Biochemist: The target is a Bacillales acetyltransferase, a ribosomal protein N-acetylase: MMITIEKLSIQDAASLFQFEVRNRAFFEKSVPSRGDAYYQYDHFLRGLQALLDEQAQGISFFGLIKNSQGDILGRINLVDIEKDEGIGHLGYRVGEDTAGKGVASQALKVFLEGHVPHLNVRMICAKTTPDNISSQKVLLKNGFEHYDMESETPDDFLHYRLCVV

The starting nanobody, numbered sequentially along its chain, is: QLQLVESGGGLVQPGGSLRLSCAASGFTFSRSDMAWVRQPHGKGLEYIATIKVIRGTIWYSDSVKGRFTISRDNAKNTLYLQMNSLKPEDTAMYYCAKTEDIHTGPPWFLFKGQGTQVTVSS

The predicted pose of the binder on its target:
């Protein structure tokens, strides 16, 4: 499947809202809901503007995973970019109809090759849980390395990092 | 062992106030993003407020914005939720949670405590 990663813009508002509504039940199986208000378009738009403001400040990149027809398949983001440290934090998800088809792994590859070099980061951090094997595989396939936070108290996440040169 | 213990729930009349507390242990609280989530009876969990380590950034769901205030005391390893102008719709089990920022995509993990019940009723 040919996919692209496009930076979030206000022109994406309607299509992204429909993607979020369509996949709400699927996502809420694994994460808490954003609440019913988020799924009203005017509230969604206020949240979207906050994301665009974060992008304008250079502290986040919000990516849309799209097929060749421009349909949104998922989201892939680098957030909480620490400009002094060069560290950013990866998050992604794909819609129910796209899950299990290797799209997340492909999207991460395209994102790392096409967008990350322009984001002034030296390291990308990600975390997932021991029981989320799919997420672990996506990270490992794209060159992320598991690491232990031995100097900290135990926590329930598996931590991954990727050095970007 | 990672533990989150919520307290401060109870029965309150509409328009009233409550302050929830969450005692954290077993992890480095000052370096962890924290959240309050709630679960109305028979419904799923929903985020209501988050507080990040980076820049101290705070987010509120639209359902509570302007009425609830999240805060933290890193010296006491304690997370707080001040709840004002309570409505019957706020009736739920409230959980303290260690989680990722909800700005951008799914958290990869959420660890929550046992919860404290808040009931808003005449």
């Amino acid at each position: 499947m040919m996919i692209t990663i496009e930076k979030l813009s206000i022109q994406d508002a309607a299509s992204l809202f429909q993607f979020e509504v369509r996949n709400r039940a699927f996502f809420e199986k694994s994460v808490p809901s954003r609440g019913d208000a988020y799924y009203q378009y005017d509230h969604f738009l206020r949240g979207l503007q906050a994301l665009l403001d974060e992008q304008a400040q250079g502290i986040s990149f919000f990516g849309l995973i799209k097929n060749s027809q421009g349909d949104i398949l998922g989201r892939i983001n680098l957030v909480d970019i620490e400009k002094d440290e060069g560290i950013g934090h990866l998050g992604y998800r794909v819609g129910e109809d796209t899950a299990g088809k290797g799209v997340a792994s492909q999207a991460l590859k395209v994102f790392l090759e096409g967008h990350v070099p322009h984001l002034n980061v030296r390291m990308i951090c990600a975390k997932t849980t021991p029981d989320n094997i799919s997420s672990q595989k996506v990270l490992l396939k794209n060159g992320f390395e598991h690491y232990d936070m031995e100097s900290e108290t135990p926590d329930d996440f598996l931590h991954y990092r990727l050095c970007v040169v | 062992q990672l533990q989150l213990v919520e307290s401060g729930g109870g029965l309150v009349q509409p328009g009233g106030s409550l302050r929830l507390s969450c005692a954290a242990s077993g992890f480095t609280f000052s370096r962890s993003d924290m959240a309050w989530v709630r679960q109305p009876h028979g419904k799923g969990l929903e985020y209501i407020a988050t507080i990040k380590v980076i820049r101290g950034t705070i987010w509120y769901s639209d359902s509570v914005k302007g009425r609830f205030t999240i805060s933290r005391d890193n010296a006491k390893n304690t997370l707080y939720l001040q709840m004002n102008s309570l409505k019957p719709e706020d009736t739920a089990m409230y959980y303290c949670a260690k989680t990722e920022d909800i700005h951008t995509g799914p958290p990869w993990f959420l660890f929550k405590g046992q919860g404290t019940q808040v009931t808003v009723s005449s």

Structural biologist: All structures and effects on binding here are computed rather than measured.

Biochemist: What does p.Glu100Arg do in the nanobody?

Structural biologist: Predicted binding is reduced. Glu100 rests against the target's Lys127, while the arginine design has no reliable pose. Placing a positive charge beside that lysine may be the problem. The starting sequence remains the parent.

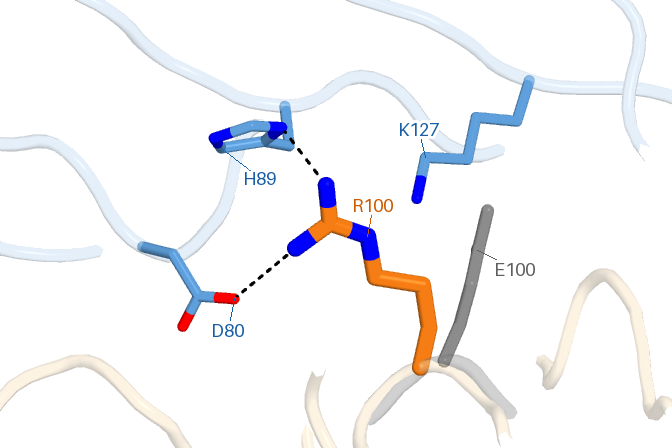
The p.Glu100Arg site, with the old side chain gray, the new one orange, and target Asp80, His89 and Lys127 blue. These views use one predicted model apiece and draw its polar contacts as dashes; only those that persist from model to model count as bonds in the text.

Biochemist: And p.Gly105Asp + p.Phe109Leu?

Structural biologist: The pair is predicted to improve binding, and this design becomes the parent. Position 105 only grazes the target before and after, while 109 trades target Phe157 for Pro32. The pose shifts: binder Ile54 meets target His89, Arg55 hydrogen-bonds to the target's Ile81 backbone, and Lys98 forms a salt bridge with its Asp156. Neither mutation can be credited alone.

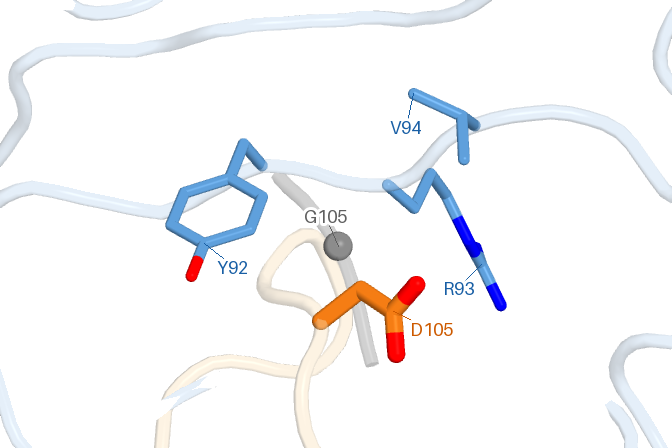
The p.Gly105Asp site near target Tyr92, Arg93 and Val94, with the old binder overlaid on the new pose.

Biochemist: How does p.Arg55Ile fare?

Structural biologist: It is predicted to impair binding. Isoleucine cannot replace arginine's hydrogen bond to the target's Ile81 backbone and only brushes its Ile59 and Asp80. In the shifted pose, binder Glu100 gains a salt bridge to target Lys127, but binder Lys98 loses its bridge to target Asp156.

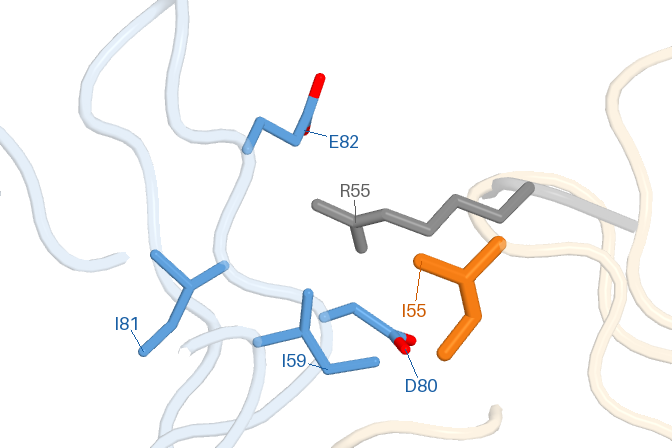
The p.Arg55Ile site beside target Ile59, Asp80 and Ile81.

Biochemist: What about p.Pro106Ser?

Structural biologist: Predicted binding is improved, so serine is carried forward. Proline makes only glancing contact, whereas serine hydrogen-bonds to the backbone of target Tyr92. Binder Asp105 also gains a hydrogen bond to target Asn77. A small hydroxyl side chain seems to suit the target strand that carries Tyr92.

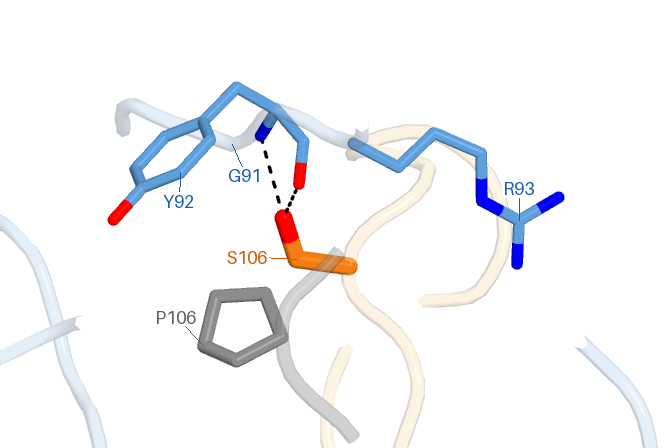
The p.Pro106Ser site near target Gly91, Tyr92 and Arg93, with the old binder overlaid on the new pose.

Biochemist: What happens with p.His103Tyr?

Structural biologist: Predicted binding is reduced. Histidine lies against target Leu51, hydrogen-bonds to Glu54 and reaches Asn77 through its own backbone. Tyrosine leans on target Arg75 instead, suggesting that the larger ring cannot fit the same way.

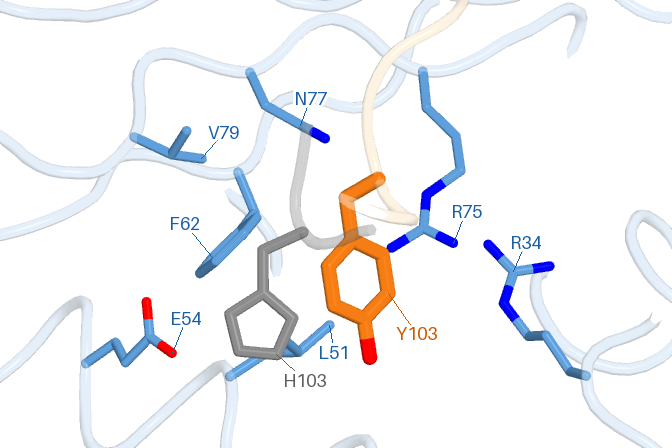
The p.His103Tyr site among target Leu51, Glu54, Arg75 and Asn77.

Biochemist: And p.Asp33Glu + p.Asp105Ser?

Structural biologist: Together they are predicted to impair binding severely. In the parent, Asp33 hardly reaches target Lys127, but Asp105 forms salt bridges with target Arg34 and Arg75. Losing that charge is a plausible cause, though the new pose is uncertain and the two effects cannot be separated.

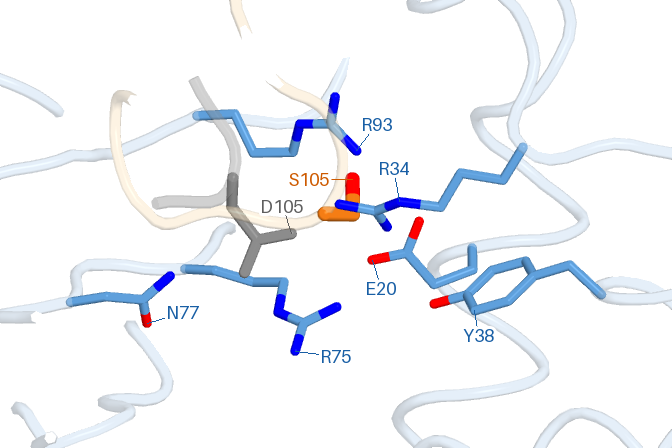
The p.Asp105Ser site near target Arg34, Arg75 and Arg93, with the variant overlaid on the parent's pose.

Biochemist: What does p.Thr104Phe do?

Structural biologist: It is predicted to impair binding. Threonine's backbone hydrogen-bonds to target Asn77 and Tyr92. Phenylalanine instead presses against target Gly91 and Tyr92, the pose shifts, and binder Ile102 loses its hold on target Arg34. The bulk may displace the binder's loop.

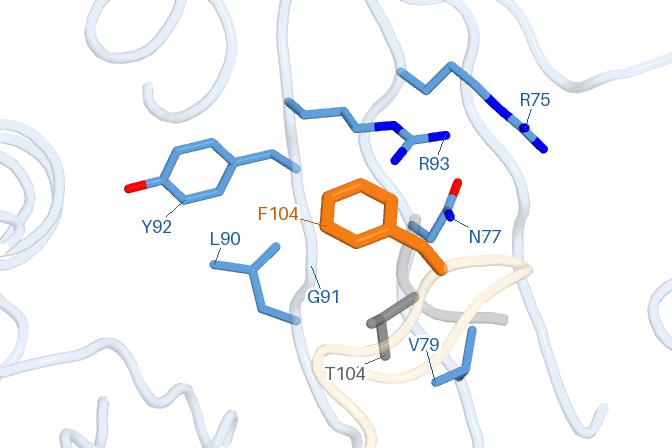
The p.Thr104Phe site near target Asn77, Gly91 and Tyr92.

Biochemist: How does p.Lys52Arg compare with the parent?

Structural biologist: Predicted binding is greatly reduced. Lys52 forms a salt bridge with target Asp80, and no dependable pose emerges with arginine. The charge is the same, so the longer, broader side chain may fit poorly.

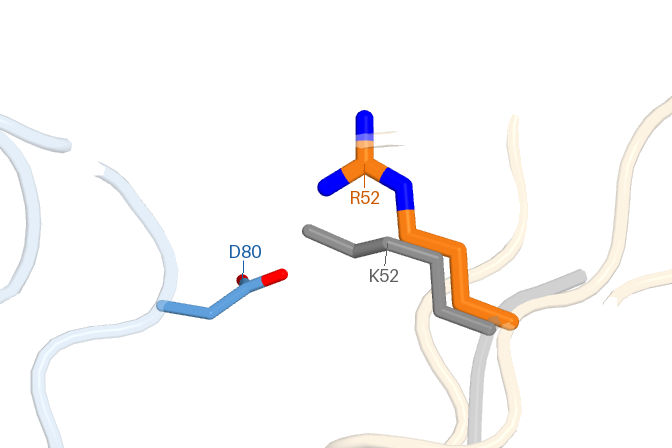
The p.Lys52Arg site beside target Asp80.

Biochemist: What about p.Asp33Ser?

Structural biologist: Predicted binding is reduced. Aspartate only skims target Lys127, and serine has no lasting contact. Binder Ile102 and Asp105 lose contacts with target Arg34, so the effect may be indirect.

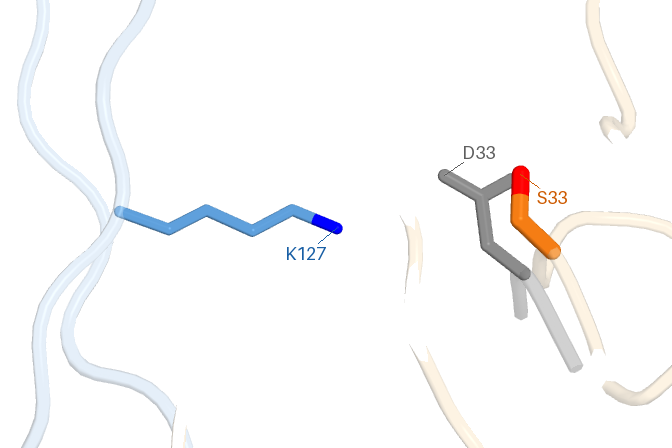
The p.Asp33Ser site near target Lys127.

Biochemist: And p.Ile54Asn?

Structural biologist: It is predicted to impair binding sharply. Isoleucine sits against target Asp80 and His89, and the asparagine design cannot be placed reliably. Nonpolar bulk seems useful even beside these polar residues.

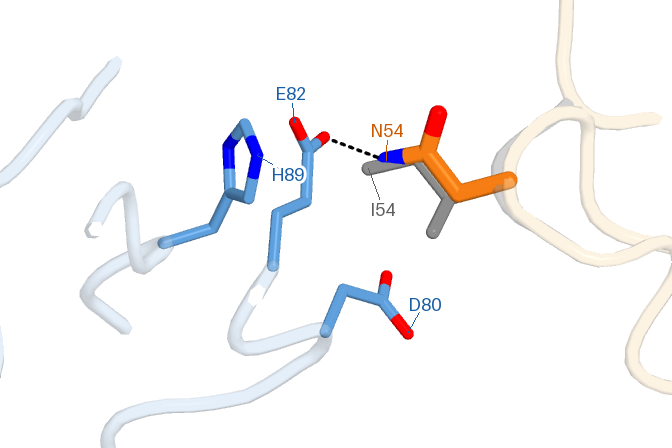
The p.Ile54Asn site near target Asp80, Glu82 and His89.

Biochemist: How about p.Arg55Leu + p.Ser106Tyr?

Structural biologist: Predicted binding is greatly reduced, with no trustworthy pose. The parent's side chains hydrogen-bond to the target backbone at Ile81 and Tyr92, respectively. Either replacement could be responsible.

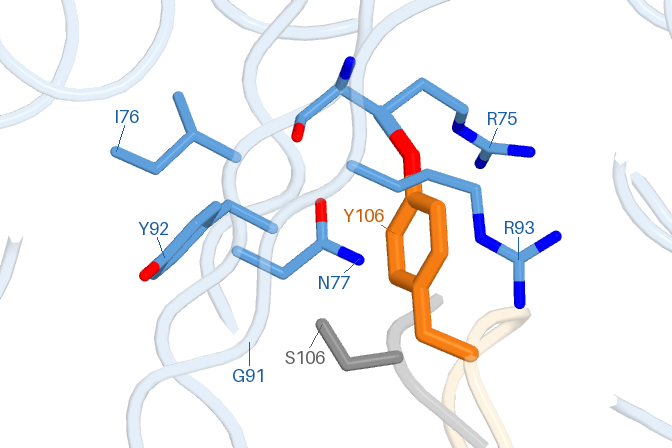
The p.Ser106Tyr site near target Asn77, Tyr92 and Arg93.

Biochemist: What does p.Leu110Pro do?

Structural biologist: It is predicted to improve binding and joins the parent. Leucine touches target Phe157, whereas proline has no persistent contact. Binder Ile54 moves from target His89 to Glu82, and binder His103 gains target Phe62. Proline may shape the loop, but its own contacts do not explain the gain.

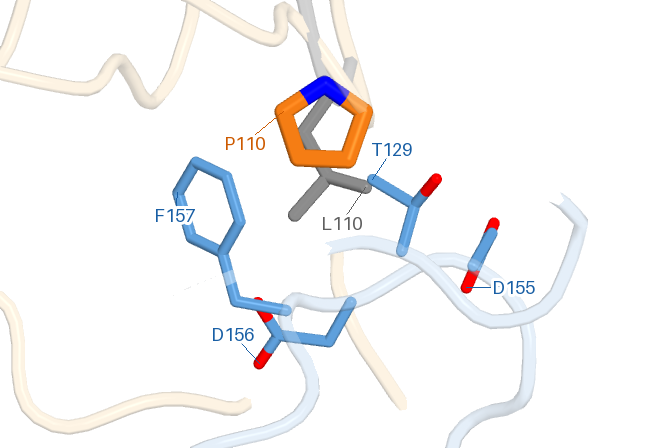
The p.Leu110Pro site near target Asp156 and Phe157.

Biochemist: And p.Arg55Leu alone?

Structural biologist: Predicted binding is sharply reduced. Arginine lies along target Ile59 and hydrogen-bonds to the Ile81 backbone, while leucine leaves the pose uncertain. Neither leucine nor isoleucine can supply that bond, which may explain why both fall short.

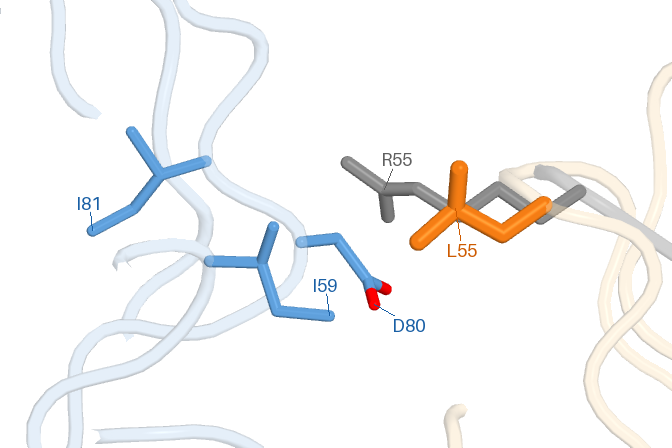
The p.Arg55Leu site beside target Ile59, Asp80 and Ile81.

Biochemist: What happens with p.Arg31Trp + p.Ile102Trp?

Structural biologist: The pair is predicted to impair binding severely. In the parent, Arg31 forms a salt bridge with target Glu150, and Ile102 holds target Arg34. The new design has no reliable pose, and lost charge or crowding could each contribute.

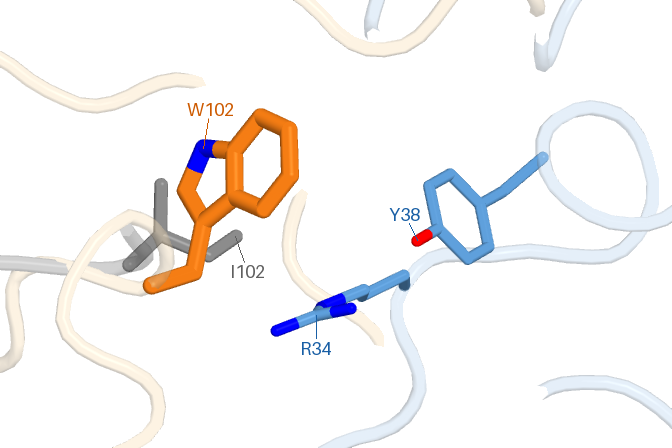
The p.Ile102Trp site near target Arg34 and Tyr38.

Biochemist: And p.Pro107Leu?

Structural biologist: Predicted binding is improved, and leucine is kept. Both residues only graze target Val31, while binder His103 loses its hydrogen bond to target Glu54 and binder Leu109 leaves target Pro32. The contacts do not account for this result.

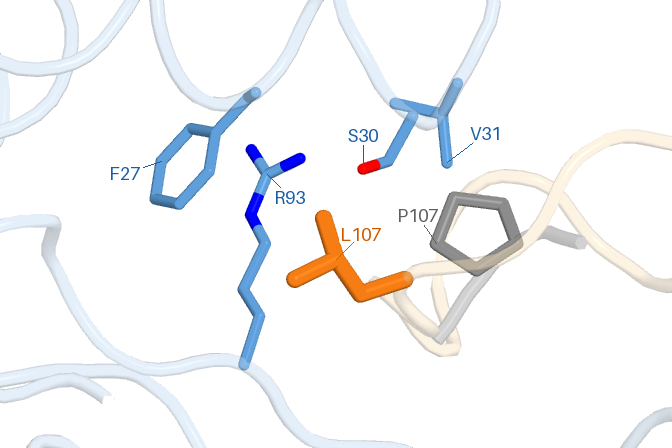
The p.Pro107Leu site near target Phe27, Ser30 and Val31, with the old binder overlaid on the new pose.

Biochemist: Which design ranks highest overall?

Structural biologist: The one carrying p.Gly105Asp + p.Pro106Ser + p.Pro107Leu + p.Phe109Leu + p.Leu110Pro, with a confidently modelled interface and predicted binding greatly improved over the start: QLQLVESGGGLVQPGGSLRLSCAASGFTFSRSDMAWVRQPHGKGLEYIATIKVIRGTIWYSDSVKGRFTISRDNAKNTLYLQMNSLKPEDTAMYYCAKTEDIHTDSLWLPFKGQGTQVTVSS

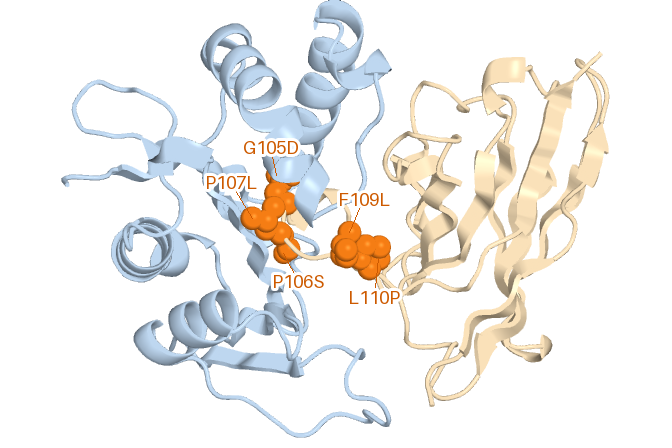
The final complex, with the target pale blue, the binder pale orange and side chains that differ from the start as orange spheres.

Biochemist: What does this target want from a binder?

Structural biologist: The predictions favor binder Lys52, Ile54 and Arg55 along the target's Asp80 to Glu82 loop, supplying positive charge, nonpolar packing and a hydrogen-bond donor. Binder Val37, Leu45 and Tyr47 cover target Pro32, and binder Lys98 pairs with target Asp156, though these four positions are never varied.

In the binder's long loop, the predictions favor His103 against target Leu51 and Phe62. They also appear to favor Ile102 against target Arg34 and an acidic residue at 105, which ends up paired with target Arg93, though neither position is mutated alone. Small hydroxyl side chains suit 104 and 106, while binder Asp33, Leu107 and Pro110 are preferred for less obvious reasons. The predictions disfavor large aromatic rings at 103 and 104, arginine at 52 or 100, asparagine at 54, and aliphatic replacements for Arg55.